# Mutating a nanobody against a Bacillus cereus group minor capsid protein

The starting design was a nanobody that laid all three CDR loops against the strands and neighbouring loops of its target, a minor capsid protein from the Bacillus cereus group.

Target sequence, possibly a single domain: MIEVIDYLMNHIKTKLSSTIVYAPIKVDTLEIGTVSSPKKSIALRLIPSPSGAQYLEGELINRSFQLLTKSPNQKEALASCEAITKELRKLTKGQQPQINNELKITIFEVYVEPAFVEITEAKEYIYTAMFRAEILEN

Starting nanobody: QVQLVESGGGLVQPGGSLRLSCVASGFNLRFFDMNWFRQAPGKEREFVAGVDWFGGPTYYADSVKGRFTVSRDDAKNTVYLQMNSLKPEDTGVYYCKRDKQPGIDELWGQGTQVTVSS

Backbone model:
């Protein structure tokens, strides 16, 4: 499913300004900061899906994703999480994205709205949102 | 400023009950798997019970299964351990642990003492 993650990261970067997407979007992990060197970081990771290995005619695949935004500036982390969530909420409202010859995103919905996670020892604020996707594989 | 604070330990007779609480501050508990560990003097910390995030399953060490119940109240940012039918072998310091996530470190509480003796 790396192709789906790459598509989502590219879509976010293309649709949103560098003020909102204030750091490279990493796969799976946030960059670790220290008290003397706090970090700005954005990550998108695959998380467990409720349906597991659901088998449907047409090879429909269920996947869930977590967005994490981290910044020493609380408003920056929250605004990024909210704006990315708002953009991704629209992903399948019009045309369903065709990722490649084999993969299409048929449903993409917000599962957990932007919410606070923690303040690190480096005084970095972490927010998260979570998404549920249905993907048609041909 | 992230921390876990355990409470509810004490001295209890065999067959008694205790309820431990673990209050989280500085972070949102709902996004983490949470565990209880215990340590008797001169022994390594051992797993006791755990509860996964988002209504996930609970897990128990064989030695406590059927006697202990782990639960969480994410609205109160708190994890509980209900300990029934306590035995002298349950004596030790009980620790609450937040499991790590990629880019977010694990966290341990300071512990609360449980002593089961007549």

CDR1 lay along the target strand around Val117, CDR2 covered target Met130, and CDR3 reached target Thr29, Arg45, Glu118 and Ile126. All structures and mutational effects were computed, not measured. Numbering is sequential along each chain and follows no antibody scheme, and every mutation was in the binder.

## Gly103Leu

Gly103 in CDR3 hydrogen-bonded through its backbone to target Thr29. Gly103Leu was predicted to weaken binding relative to the starting design, which remained the running best. The mutant could not be placed reliably on the target. Perhaps the loop needed glycine's flexibility or small size here.

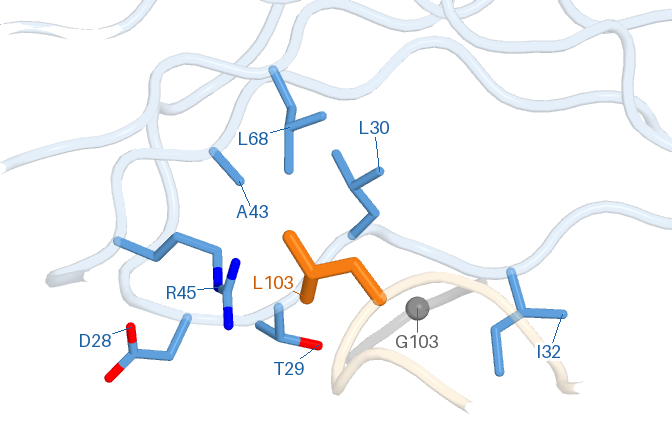
Gly103Leu near target Thr29, Leu30 and Arg45, with the old side chain gray, the new one orange and target residues blue. Here and below, any dashes link polar atoms that lie close in one sampled model; only those that persist from model to model count as bonds in the text.

## Asn28Arg and Phe54Ile

Asn28 in CDR1 hydrogen-bonded to the backbone of target Phe116, and both packed against and paired main chains with Val117. Phe54 in CDR2 covered target Val112 and Met130. Here Asn28Arg with Phe54Ile sharply lowered predicted binding. No trustworthy pose emerged, and either a lost hydrogen bond or reduced hydrophobic cover could have been responsible.

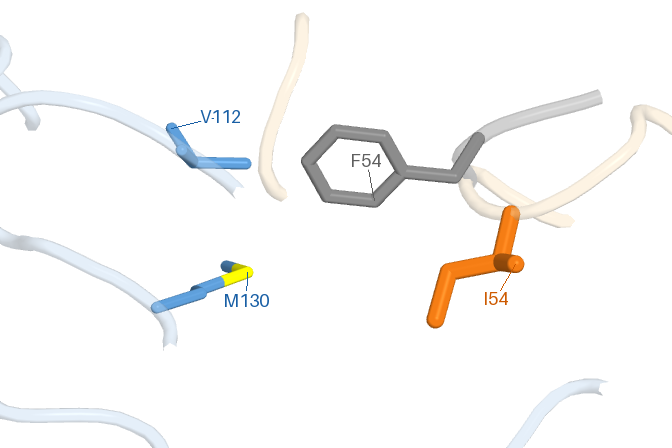
Phe54Ile, laid onto the earlier design's pose, beside target Val112 and Met130.

## Gly26Glu and Phe31Tyr

In CDR1, Gly26 grazed target Phe116, Glu118 and Ile119, while Phe31 sat on target Ala115, Val117, Thr128 and Met130. The binder bearing Gly26Glu and Phe31Tyr was predicted to stick less well than the running best. Its placement was uncertain. A carboxylate near target Glu118 and a hydroxyl on a mostly nonpolar patch were both plausible costs.

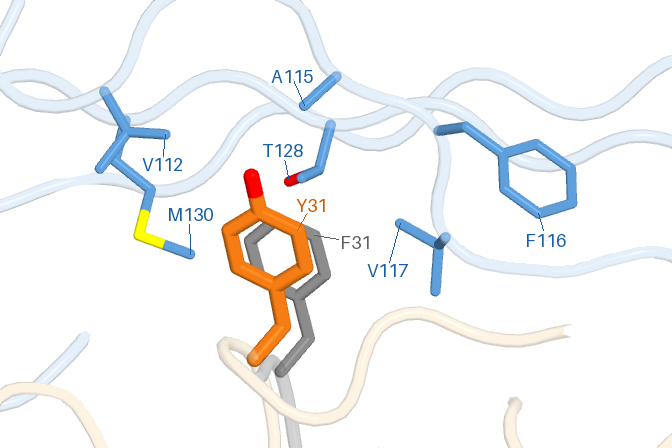
Phe31Tyr among target Ala115, Val117, Thr128 and Met130.

## Phe32Lys

Phe32 in CDR1 rested against target Val117. Carrying Phe32Lys, the nanobody was expected to be a far weaker binder than the running best. The model found no dependable pose, but a flexible, charged side chain was probably a poor substitute for a ring against valine.

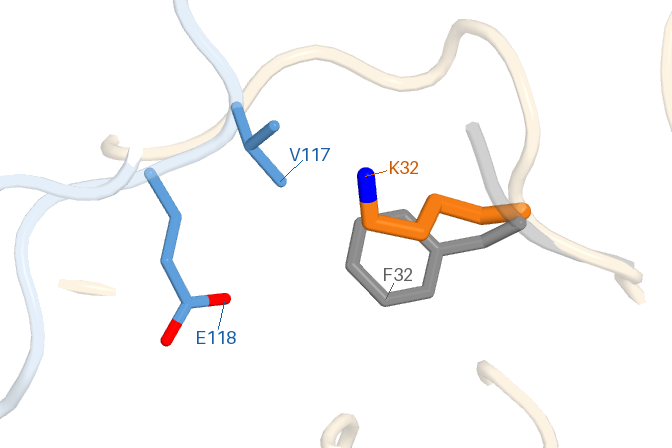
Phe32Lys, laid onto the earlier design's pose, beside target Val117 and Glu118.

## Phe31Trp and Gly103Arg

Phe31 occupied the patch around target Val117 and Met130, and Gly103 bonded to target Thr29. Adding Phe31Trp and Gly103Arg was predicted to make binding much weaker. The complex was too uncertain to read contacts from. Both mutations added bulk, so crowding at either site was possible.

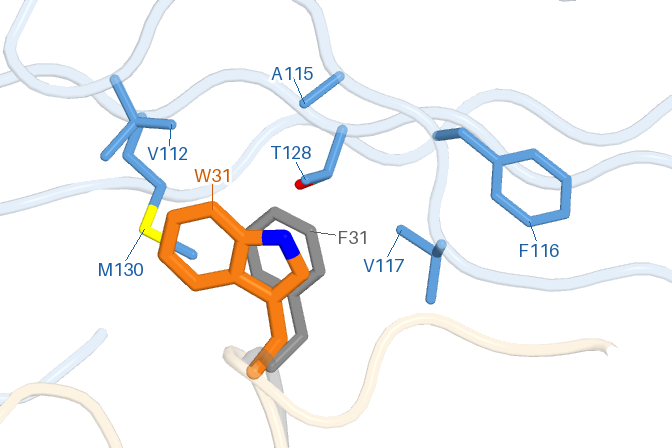
Phe31Trp, laid onto the earlier design's pose, among target Val112, Val117 and Met130.

## Phe32Leu

Phe32Leu exchanged the ring on target Val117 for a branched aliphatic side chain. It greatly weakened computed binding and left the binder's position unresolved. Hydrophobicity alone was apparently not enough here.

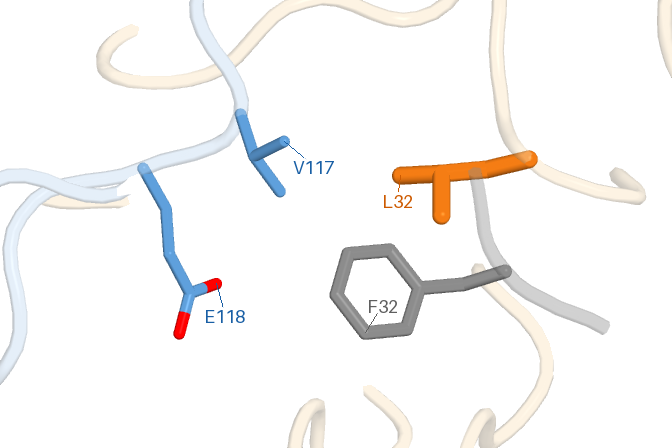
Phe32Leu beside target Val117 and Glu118.

## Phe27Gly

Phe27 in CDR1 leaned on target Glu118. Here Phe27Gly raised predicted binding by a large margin, and the mutant became the running best.

Gly27 only brushed target Phe116, Val117 and Glu118. Elsewhere, binder Phe54 gained packing against target Tyr111, while binder Asn28 lost its packing on target Val117. These small shifts did not fully explain the gain. Removing a bulky ring from beside a carboxylate, and freeing the backbone, may have let CDR1 settle better along the strand.

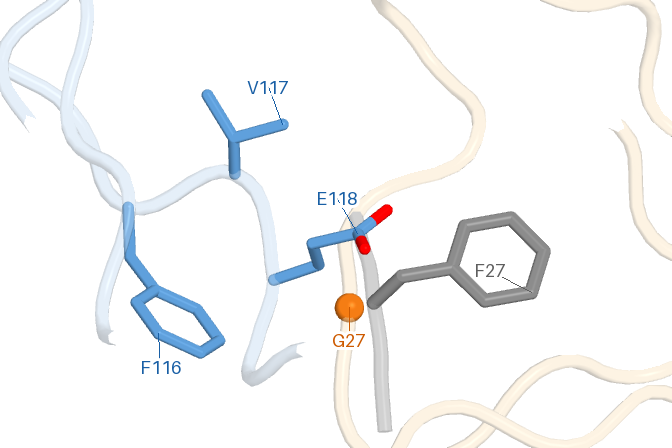
Phe27Gly alongside target Phe116, Val117 and Glu118.

## Gly103Arg

With Phe27Gly carried forward, Gly103 still made its backbone bond to target Thr29. The binder bearing Gly103Arg was modelled as sticking far worse than the running best. That bond disappeared, and the arginine found no lasting partner. As with leucine, the result suggested that this part of CDR3 accommodated a large side chain poorly.

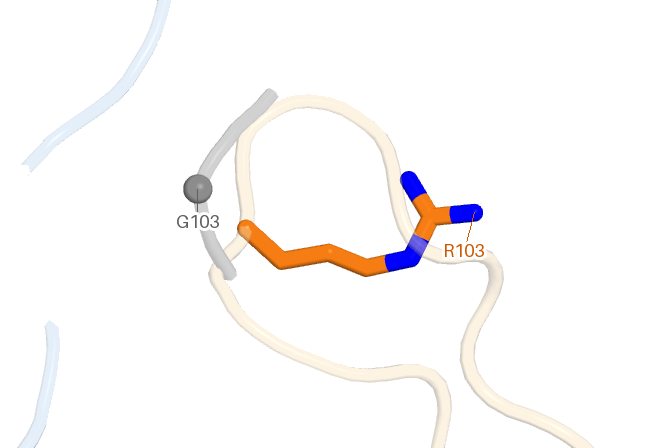
Gly103Arg, with the old binder laid onto the new pose and no target residue close enough to draw.

## Phe31Ala

In the running best, Phe31 touched target Val112 as well as Ala115, Val117, Thr128 and Met130. With Phe31Ala, the nanobody was predicted to be a much weaker binder. It had no well-defined pose, and a methyl group presumably could not span the surface the ring had covered.

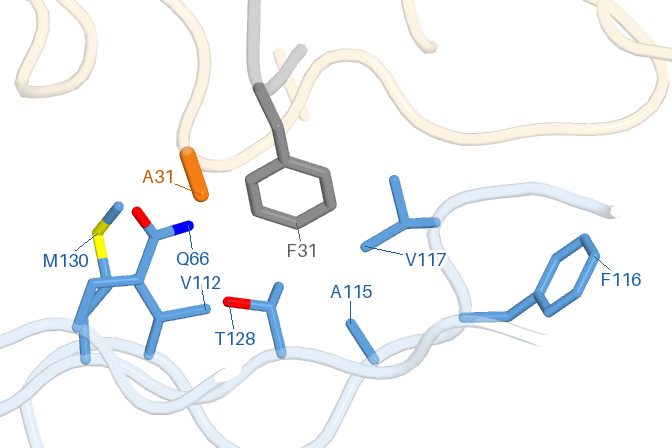
Phe31Ala among target Val112, Ala115, Val117, Thr128 and Met130.

## Phe31Met

Phe31Met put a long, nonpolar side chain in place of the ring on that same patch. The change was expected to make binding far weaker, and no convincing complex resulted. The patch seemed to favor a flat, rigid ring over a flexible chain.

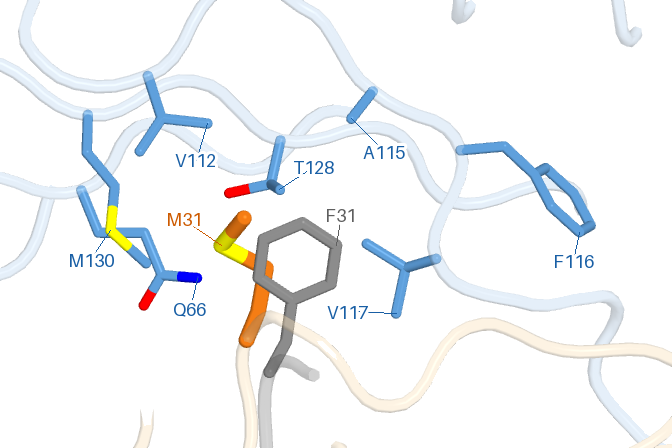
Phe31Met among target Val112, Val117, Thr128 and Met130.

## Phe32Val

Phe32Val shortened the side chain lying on target Val117. It was predicted to weaken binding severely. The pose was unreliable, but valine probably lacked the reach and broad face of phenylalanine.

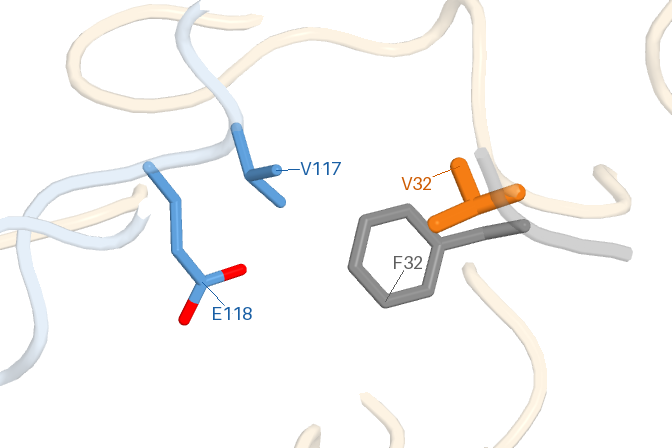
Phe32Val beside target Val117 and Glu118.

## Phe32Tyr

Phe32Tyr added a hydroxyl to the ring that met target Val117. Here computed binding fell steeply. Yet Tyr32 kept the packing and added a hydrogen bond to target Glu118, so the contacts did not explain the loss. Stripping water from the hydroxyl and carboxylate may have cost more than the bond repaid.

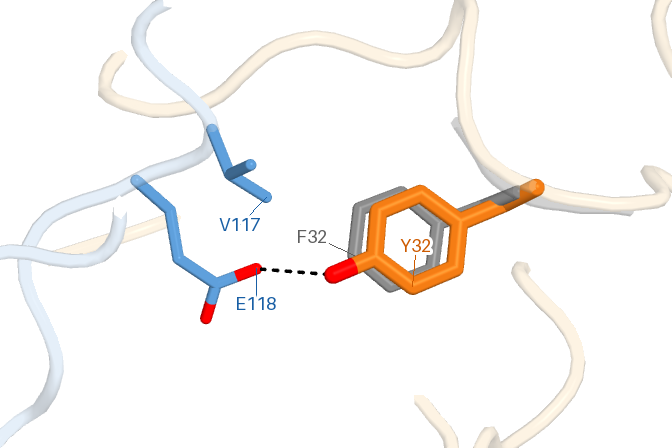
Phe32Tyr beside target Val117 and Glu118.

## Asn28Trp and Gln101Pro

Asn28 held the target backbone at Phe116 and Val117, and Gln101 in CDR3 hydrogen-bonded to target Arg45. The binder bearing Asn28Trp and Gln101Pro was predicted to hold on far more weakly than the running best. It could not be positioned with confidence. Each mutation removed an amide suited to hydrogen bonding, and their effects could not be separated.

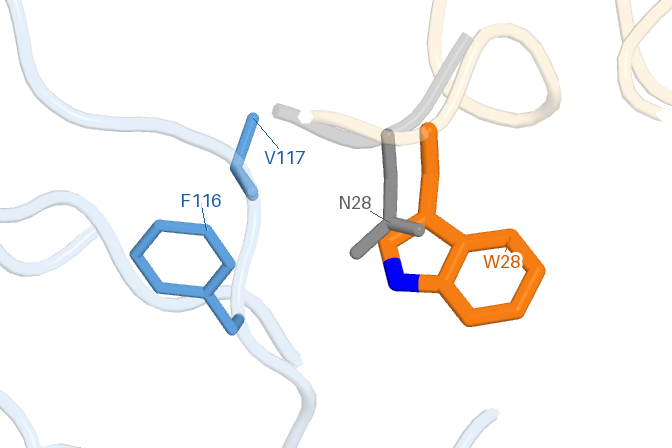
Asn28Trp alongside target Phe116 and Val117.

## Asp105Trp

Asp105 in CDR3 had no persistent contact with the target. Carrying Asp105Trp, the nanobody was expected to bind about as well as the running best, and the mutation was not kept. Trp105 did reach target Ile32, but this contact, perhaps a peripheral one, brought no evident net benefit.

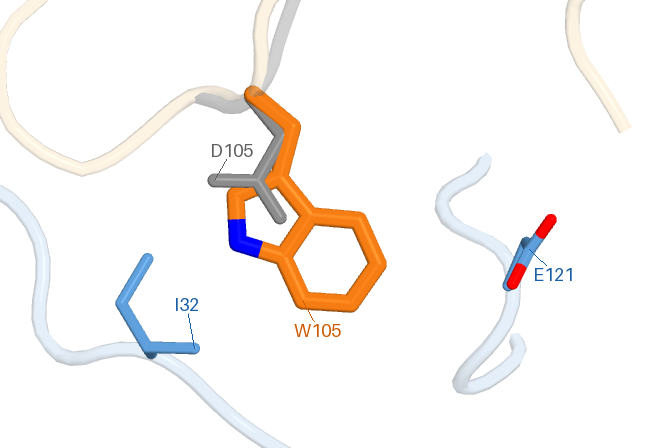
Asp105Trp near target Ile32 and Glu121.

## Arg98Lys

Arg98 in CDR3 formed a salt bridge with target Glu118. Introducing Arg98Lys was predicted to make binding tighter, and it joined Phe27Gly in the running best. Lys98 made the same bridge, so the contacts offered no explanation. Its smaller charged group may simply have fitted more easily.

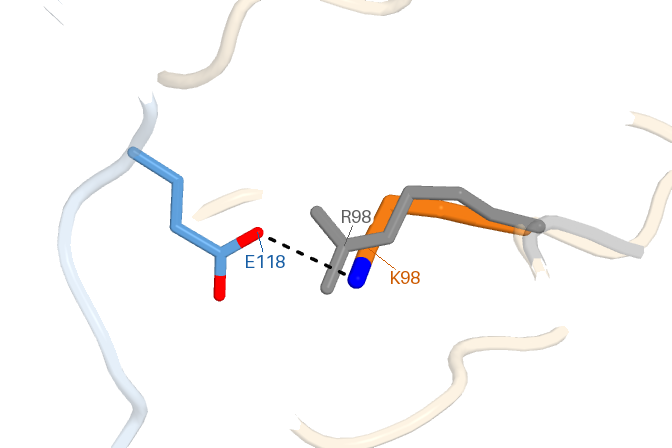
Arg98Lys beside target Glu118.

## Asn28Trp and Phe31Met

Asn28 bonded to the backbone of target Phe116 and Val117 and was again packed against the latter, while Phe31 covered the adjoining hydrophobic patch. Together, Asn28Trp and Phe31Met greatly weakened modelled binding, leaving the pose in doubt. Phe31Met had been costly alone and might have accounted for the loss, so the tryptophan's share remained unknown.

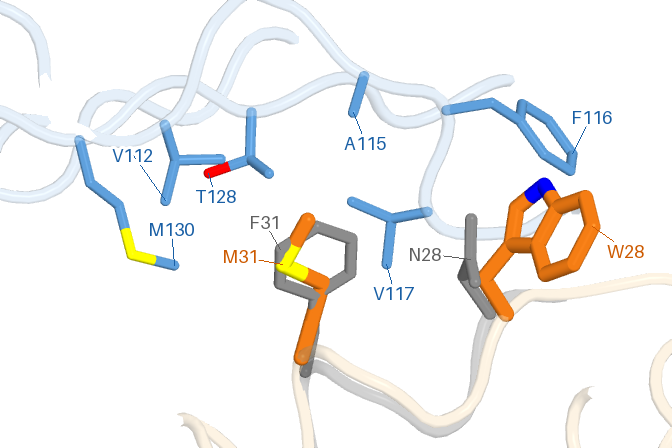
Phe31Met and Asn28Trp near target Val112, Phe116, Val117 and Met130.

## Asp52Lys and Pro102Ala

Asp52 in CDR2 made no stable target contact, whereas Pro102 in CDR3 lay against target Asp28, Thr29 and Arg45. Here Asp52Lys with Pro102Ala raised predicted binding, and both entered the running best.

Lys52 likewise found no steady partner. Ala102 stayed against target Arg45 and made a main-chain hydrogen bond with target Leu30, while binder Ile104 gained packing on target Glu118. Alanine has the backbone NH that proline lacks, which could explain the new bond, but neither mutation was tested alone.

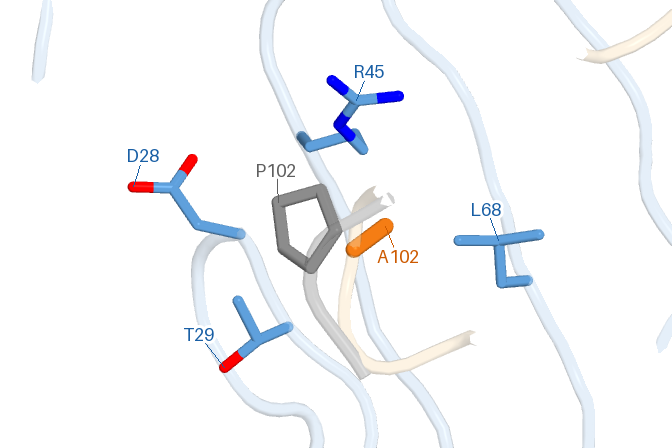
Pro102Ala near target Asp28, Thr29, Arg45 and Leu68.

## The design with Phe27Gly, Asp52Lys, Arg98Lys and Pro102Ala

The best design overall carried these four mutations: QVQLVESGGGLVQPGGSLRLSCVASGGNLRFFDMNWFRQAPGKEREFVAGVKWFGGPTYYADSVKGRFTVSRDDAKNTVYLQMNSLKPEDTGVYYCKKDKQAGIDELWGQGTQVTVSS

It was predicted to bind far better than the start, with a confidently modelled interface. Binder Val2 and Gly26 both made main-chain hydrogen bonds with target Ile119, and binder Gln1 rested on target Glu121.

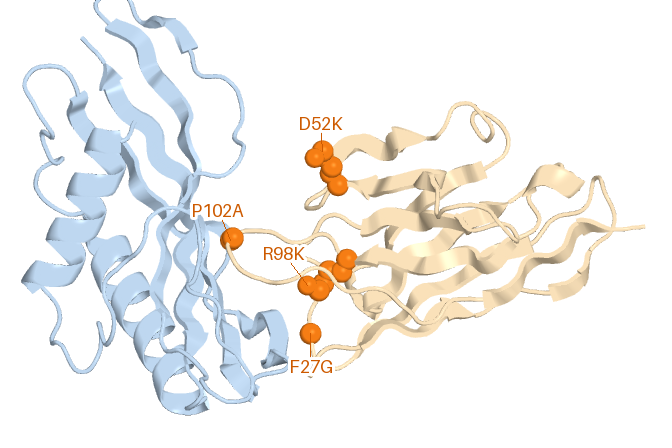
The whole final complex, with the target pale blue, the binder pale orange and side chains that differ from the start as orange spheres.

## What this target wanted

The predictions favored aromatic cover on the target's hydrophobic strands, with binder Phe31 on the patch around target Val117 and Met130 and binder Phe32 on Val117. Every single substitution tried at either position was very costly, even tyrosine at 32. Binder Trp53, Phe54 and Ile104 extended the nonpolar cover, and Asn28 and Gln101 supplied hydrogen bonds, although none of these was probed alone.

Around that core, the predictions favored glycine at binder positions 27 and 103, lysine at 98 opposite target Glu118, and alanine at 102 together with lysine at 52. They argued against bulk at 27 or 103, against disturbing Phe31 or Phe32, and against assuming that an extra contact would improve predicted binding.